Researcher: A phenylalanine surrounded by leucines marks the site on our target, a DUF1285 domain-containing protein from Caulobacteraceae.

The target sequence is: MTDQTSNGGLSAVAKAANQAAIQAPGRGLPPVHLWNPEHCGDIDIVIRRDGVWMHEGSPIGRKELVRLFSTVLRKDPDGYHLVTPVEKLKIAVEDL

The starting minibinder is: SIEETAKAVAELAQRIQDVIEDARGGGDGDDDDDDDVIRVATTFLARLLTAFARYVARKRRQQ

Backbone model:
Amino acid sequence: MTDQTSNGGLSAVAKAANQAAIQAPGRGLPPVHLWNPEHCGDIDIVIRRDGVWMHEGSPIGRKELVRLFSTVLRKDPDGYHLVTPVEKLKIAVEDL
Amino acid sequence: SIEETAKAVAELAQRIQDVIEDARGGGDGDDDDDDDVIRVATTFLARLLTAFARYVARKRRQQ
Repeated sequence: MTDQTSNGGLSAVAKAANQAAIQAPGRGLPPVHLWNPEHCGDIDIVIRRDGVWMHEGSPIGRKELVRLFSTVLRKDPDGYHLVTPVEKLKIAVEDL
Repeated sequence: SIEETAKAVAELAQRIQDVIEDARGGGDGDDDDDDDVIRVATTFLARLLTAFARYVARKRRQQ
């Protein structure tokens, strides 16, 4: 089941997104402020006080992924979430 | 709209796929940190696609 994302349907959708991004050059960052998903879940991600992002107890070692997550990170009144167009995932942030 | 949401999902999915491909770019398997990165990114992608499917199903019920 892990290979579903690499097949034809997602490829077509990815091409459409690339064309939209080219046509609207000011849209490099995700517009998370426009997303108000009704569903809230959680994901086992912890941002440590020292800035290290952890997933299931292991540090996320690639800056590219941390940067992507940072672009969808939003502080709501009930805490921090990774926000997508269709779900927000609550994470933990160490506040010490 | 469903169409606007699909475009946003596609853009985010593409960025996640780019990270997965970058993590696999060396291809030699020495980097266990890259295995964790691929696992996290794949998990997030799967959650995104599952949530999109649920969103579409919900919108169809609201019609």

How do they fit together?

Modeller: Every structure and effect here comes from prediction, with no binding measurements behind it. The binder lays two helices across the target. The first runs past target P85, L68 and E64. The second covers the hydrophobic patch around target F69, with R62 at one end and the loop bearing V86 and E87 at the other.

Researcher: The first step is Q14F/V40A/F44N. How does it fare?

Modeller: It ranks far worse, so the starting design stays. Binder Q14 has no lasting contact, but V40 rests against target H55, L65 and F69, and F44 against F69, L82, T84 and L89. The variant has no reliable placement, plausibly because small alanine and polar asparagine leave that patch poorly covered.

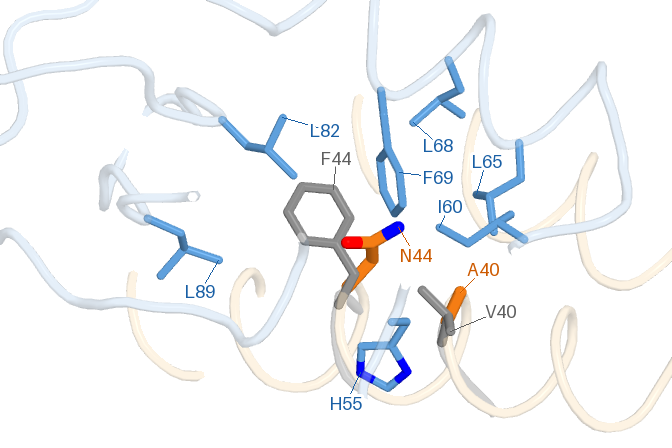
Binder F44N and V40A near target H55, L65, F69 and L89, with old side chains gray, new ones orange and target residues blue. Only one of the repeated predictions is pictured each time, with dashes for its possible hydrogen bonds; the discussion ignores those that don't recur across predictions.

Researcher: What about V40T/F52H, both in the second helix?

Modeller: The pair is predicted to stabilize the complex and becomes the best design so far. Threonine, shaped like valine, keeps the same neighbors and adds a hydrogen bond to target H55. Binder H52 leans on target V86 as phenylalanine does. Elsewhere, binder A23 gains target R62, while R54 loses its bond to target H39. The threonine hydroxyl may explain the gain, but neither mutation is isolated.

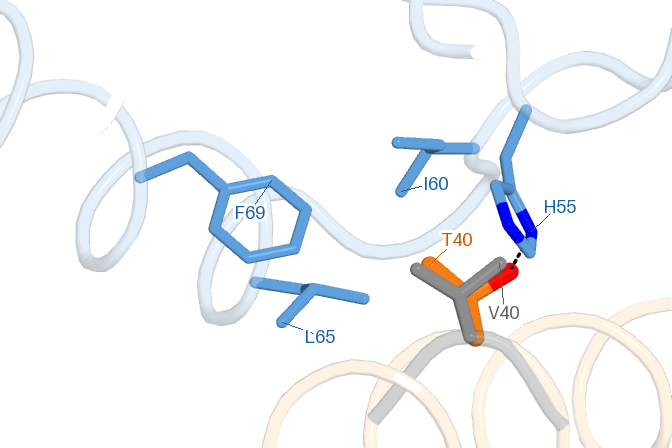
Binder V40T beside target H55, L65 and F69.

Researcher: And I16T/Y55W, one in each helix?

Modeller: The ranking is essentially unchanged, and neither is kept. Binder T16 only grazes target L68, which isoleucine meets fully. Tryptophan replaces tyrosine against target V86, so the larger ring finds no new partner.

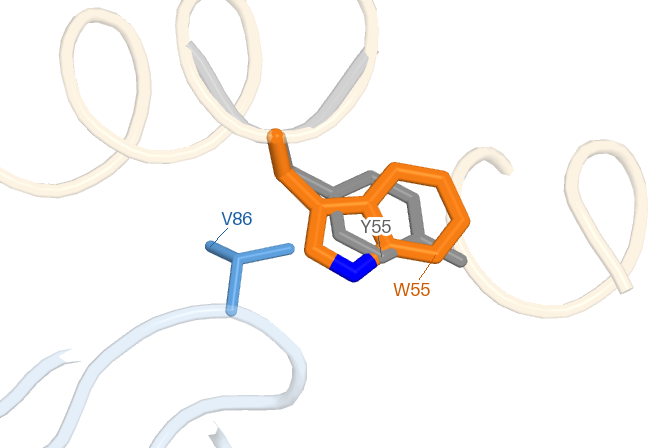
Binder Y55W beside target V86.

Researcher: How does R39N/T40I/F44H do?

Modeller: It ranks worse and is dropped. Binder I40 keeps its neighbors but cannot hydrogen-bond to target H55. H44 holds only target F69, losing L82, T84 and L89, which suggests that a smaller, polar ring suits the patch poorly. N39 gives up a faint contact with target E56, and binder A41 slips off target L65.

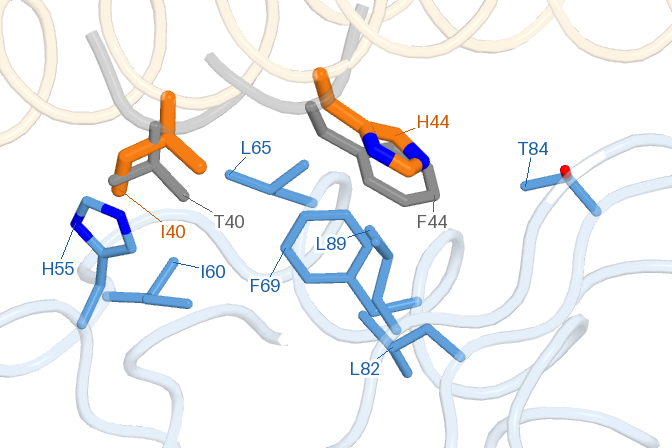
Binder T40I and F44H among target H55, F69, L82 and L89.

Researcher: What happens with V9I/R15Y/I16V, all in the first helix?

Modeller: They are predicted to destabilize the complex and are set aside. Binder I9 keeps target P85 and V86, but the shorter V16 hardly reaches L68. Tyrosine at 15 trades arginine's hydrogen bond to the target G28 backbone for one to the E64 backbone. Those changes may outweigh the returning bond between binder R54 and target H39.

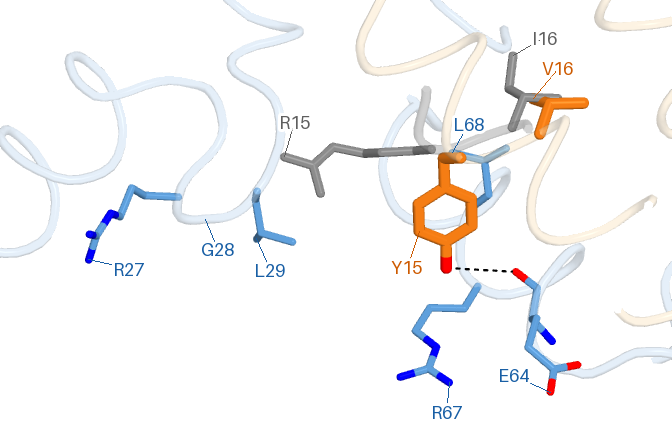
Binder R15Y and I16V near target G28, E64 and L68.

Researcher: And A8G/A41T/R47F?

Modeller: That ranks far worse, so nothing carries forward. Binder A8 normally touches target P85 and A41 touches L65, while R47 bonds to the target D42 backbone and forms a salt bridge with E87. Phenylalanine can make neither polar link, and glycine tends to loosen helices. Either may explain why no dependable arrangement emerges.

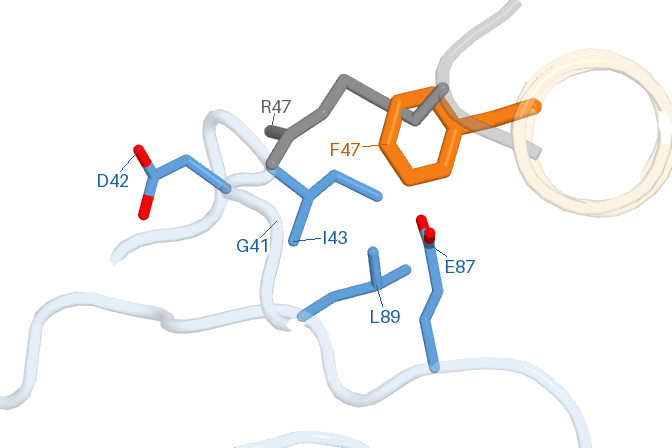
Binder R47F near target D42, E87 and L89.

Researcher: What does I16T/A41T/A51P give?

Modeller: A large predicted destabilization, and we discard it. Binder positions 16, 41 and 51 ordinarily meet target L68, L65 and the V86 loop, respectively, but the variant cannot be placed with confidence. Proline lacks the backbone hydrogen a helix needs, and threonine may crowd L65.

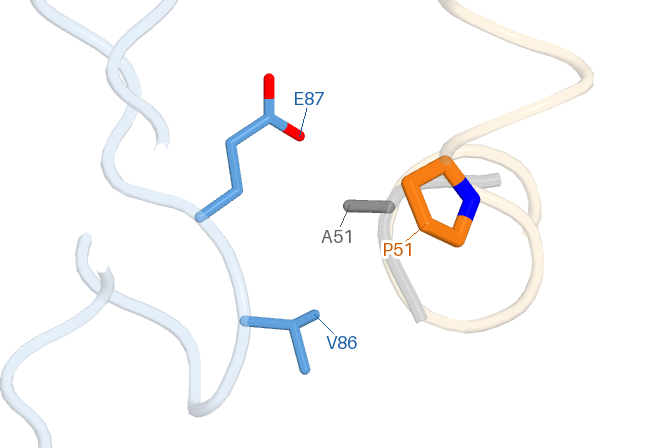
Binder A51P beside target V86 and E87.

Researcher: How about T5Y/A41I/A51H?

Modeller: This ranks far worse and is rejected. Binder T5 skims target P85 and V86, A41 sits against L65, and A51 against V86 and E87. All the replacements are bulkier, so crowding is plausible, though the variant's position is too uncertain to locate a clash.

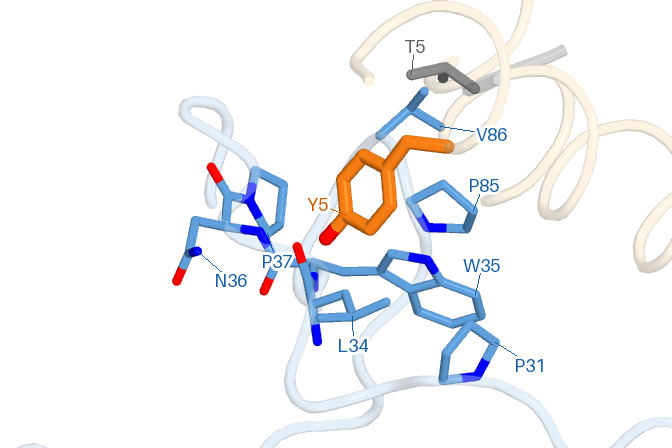
Binder T5Y near target W35, P85 and V86.

Researcher: Where does V19F/D36L/V37D land?

Modeller: It ranks better and is now the best design so far. Binder F19 retains target E64 and L65 and extends to R62, which binder A23 releases. D37 gives up valine's contact with target L65 but meets I60 and hydrogen-bonds to the backbone of G61 and R62. A short carboxylate suits such exposed backbone NH groups, which may contribute. Binder position 36 only brushes target S58 either way.

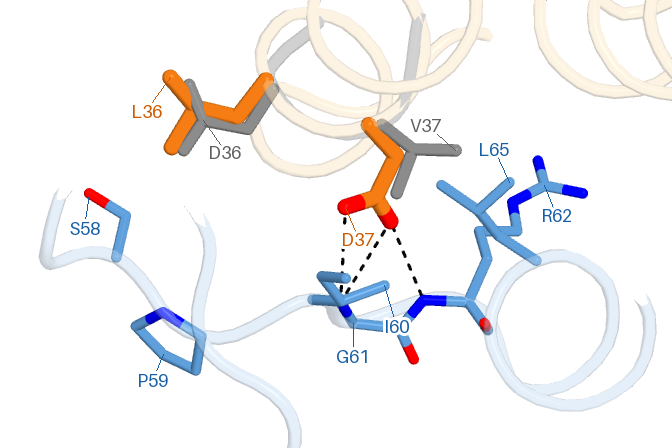
Binder V37D and D36L along target S58, I60, G61 and R62.

Researcher: From there, what about D37E/F44L/Y55R?

Modeller: The step is predicted to destabilize the complex greatly and is not adopted. Binder E37 preserves the backbone bonds, exchanging target I60 for L65, and R55 still meets V86. L44, however, reaches only target F69, and binder I16 loses L68. Leucine seems too small to span the patch, although the blame may be shared.

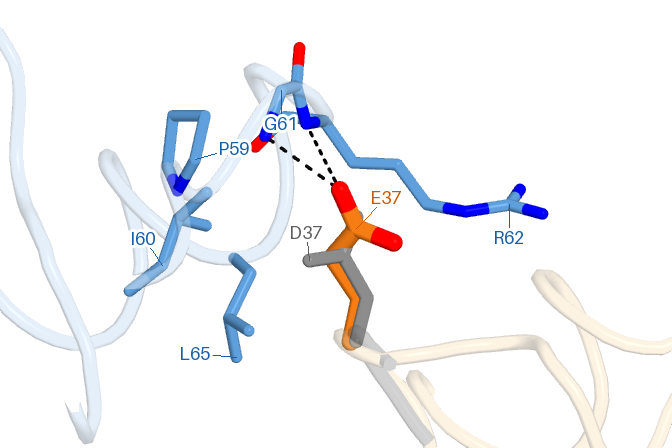
Binder D37E near target I60, G61, R62 and L65.

Researcher: And E4Q/A8E/I16T, in the first helix?

Modeller: These are predicted to stabilize the complex, and all join the best design so far. Binder E8 keeps alanine's contacts with target W35 and P85 and adds a hydrogen bond to W35, whose ring NH suits a carboxylate. T16 stays against target L68, and position 4 has no persistent partner before or after. The new bond is a reasonable, unproven explanation.

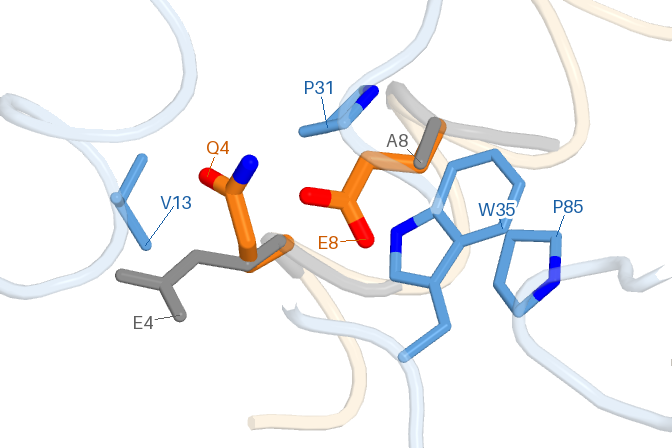
Binder A8E and E4Q near target P31, W35 and P85.

Researcher: What comes of G26E/D34S/Y55W?

Modeller: It ranks about level, so we keep what we have. Binder S34 replaces a salt bridge to target R62 with a hydrogen bond, while E26 makes a new salt bridge to that arginine and A23 touches it again. These changes may offset each other. Binder W55 still rests on target V86.

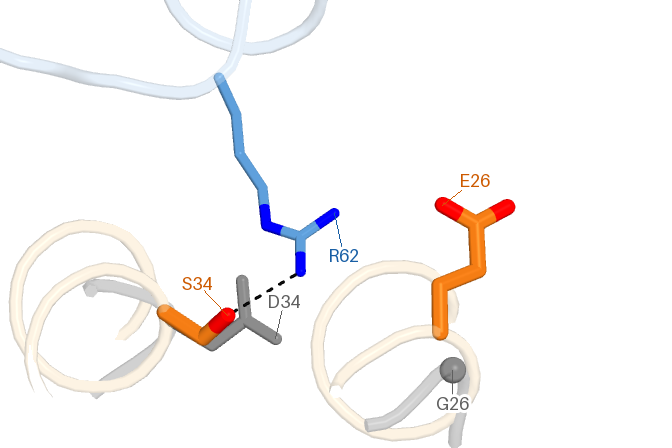
Binder D34S and G26E around target R62.

Researcher: How does R15S/R54Y/R58Y fare?

Modeller: It ranks far worse, and the arginines stay. In the best design so far, binder R15 bonds to the target G28 backbone, R54 bonds to H39, and R58 pairs with E38. The variant has no trustworthy fit, perhaps because these peripheral links depend on long, positively charged side chains.

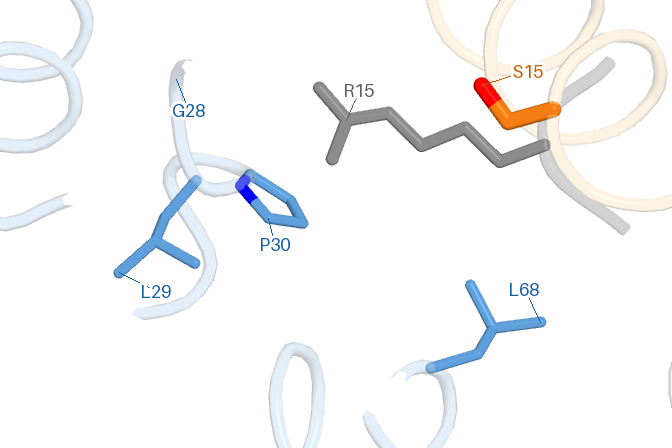
Binder R15S near target G28, P30 and L68.

Researcher: And R15N/A41V?

Modeller: The pair is predicted to destabilize the complex severely and is dropped. Asparagine is probably too short for binder R15's bond to target G28, and valine adds a branch where A41 meets target L65. With no credible bound structure, the two effects cannot be separated.

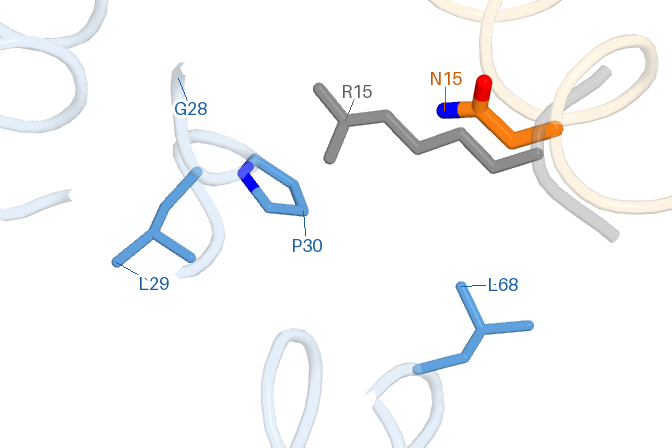
Binder R15N near target G28, L29 and L68.

Researcher: What about F19R/F44M/R54N?

Modeller: It ranks far worse and goes no further. Binder F19's ring beside target R62, E64 and L65 becomes a positive charge that R62 may repel. Flexible methionine replaces the ring on the F69 patch, and asparagine shortens the side chain that reaches target H39. The placement is too doubtful to show which matters most.

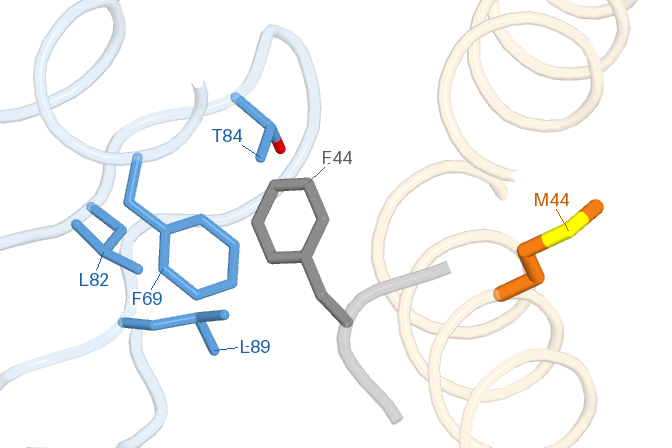
Binder F44M among target F69, L82, T84 and L89.

Researcher: And Q4E/D34S/T43I?

Modeller: Predicted stability hardly moves, and none is retained. Binder position 4 remains without a partner, and position 43 exchanges glancing contacts with target I43 and H55 for equally light ones with H55 and E56. Binder S34 again hydrogen-bonds to target R62, this time without E26, so that salt bridge appears replaceable.

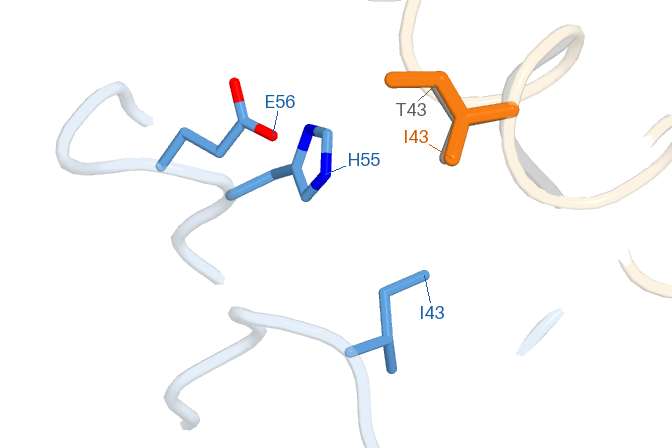
Binder T43I near target I43, H55 and E56.

Researcher: What does L36Y/L48T/A51G do?

Modeller: It ranks far worse and is discarded. Binder Y36 makes fuller contact with target S58, but T48 only skims T84, where leucine sits firmly, and G51 scarcely reaches V86 and E87. Lost nonpolar contact there probably outweighs the gain, and glycine may also weaken the helix.

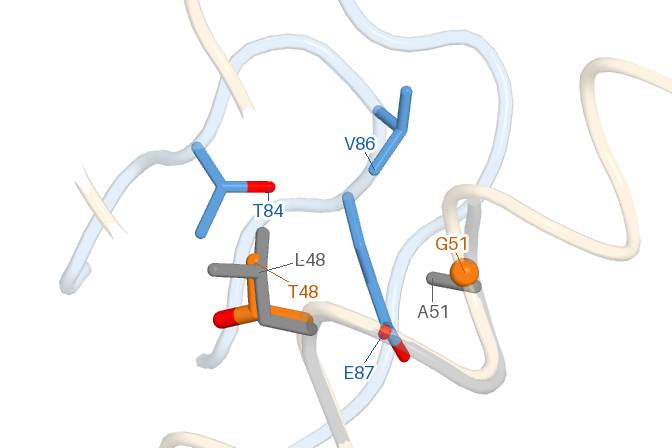
Binder A51G and L48T near target T84, V86 and E87.

Researcher: How about F44L/A51E/Y55Q?

Modeller: These are predicted to destabilize the complex, so they are left out. Binder L44 again contacts only target F69. E51 exchanges target E87 for H39, possibly through charge repulsion, while keeping V86. Binder Q55 adds a hydrogen bond to that valine's backbone, but V9 loses touch with it. Poorer coverage of the patch is a likely contributor.

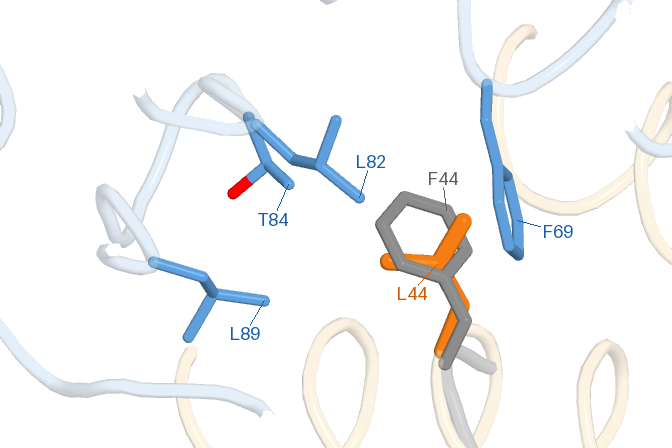
Binder F44L among target F69, L82, T84 and L89.

Researcher: And Q4F/D37V/R39T?

Modeller: The variant ranks worse and is not taken up. Binder V37 touches target R62 and L65 but cannot make aspartate's bonds to the loop backbone. F4 grazes target W35 while binder E8 loses its hydrogen bond there, and T39 lets go of target E56. The missing hydrogen bonds plausibly account for the decline.

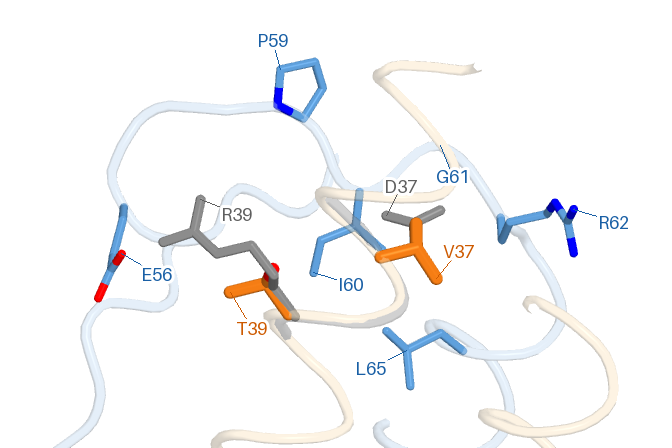
Binder D37V and R39T near target E56, G61, R62 and L65.

Researcher: Which design is best overall?

Modeller: The one combining V40T/F52H, V19F/D36L/V37D and E4Q/A8E/I16T. It ranks far better than the start, with a confidently predicted interface.

Its sequence is: SIEQTAKEVAELAQRTQDFIEDARGGGDGDDDDDDLDIRTATTFLARLLTAHARYVARKRRQQ

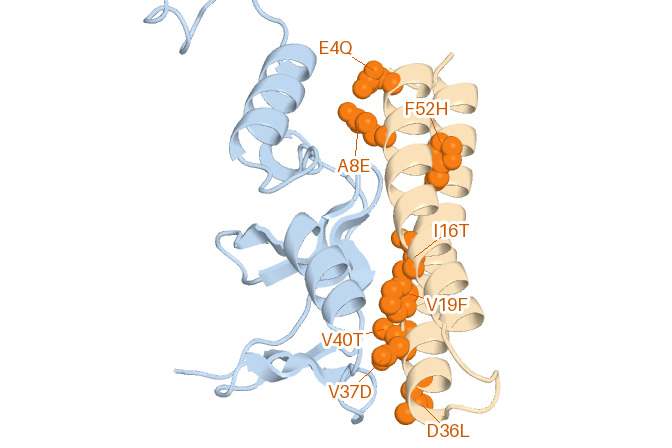
The whole final complex, with the target pale blue, the binder pale orange and side chains that differ from the start as orange spheres.

Researcher: What does this target want from a binder?

Modeller: The predictions favor a nonpolar center ringed by well-placed polar groups, though mutations come in sets and individual credit is inferred. Binder F44 spans target F69, L82, T84 and L89, supported by L12 and L48 against T84. Small alanines suit binder positions 41 and 51, facing target L65 and the V86 loop, which binder V9, H52 and Y55 also flank. Binder F19 covers target R62, E64 and L65.

At the rim, the predictions favor threonine at binder position 40 for target H55, aspartate at 37 for the G61 and R62 backbone, and glutamate at 8 for W35. Binder arginines 15, 47, 54 and 58 reach target G28, E87, H39 and E38, respectively. Binder positions 16, 34 and 43 appear more tolerant.

The changes to avoid on the binder are a smaller or more polar residue at 44, added bulk at 41 or 51, glycine or proline in the contacting helices, and loss of the arginines at the rim.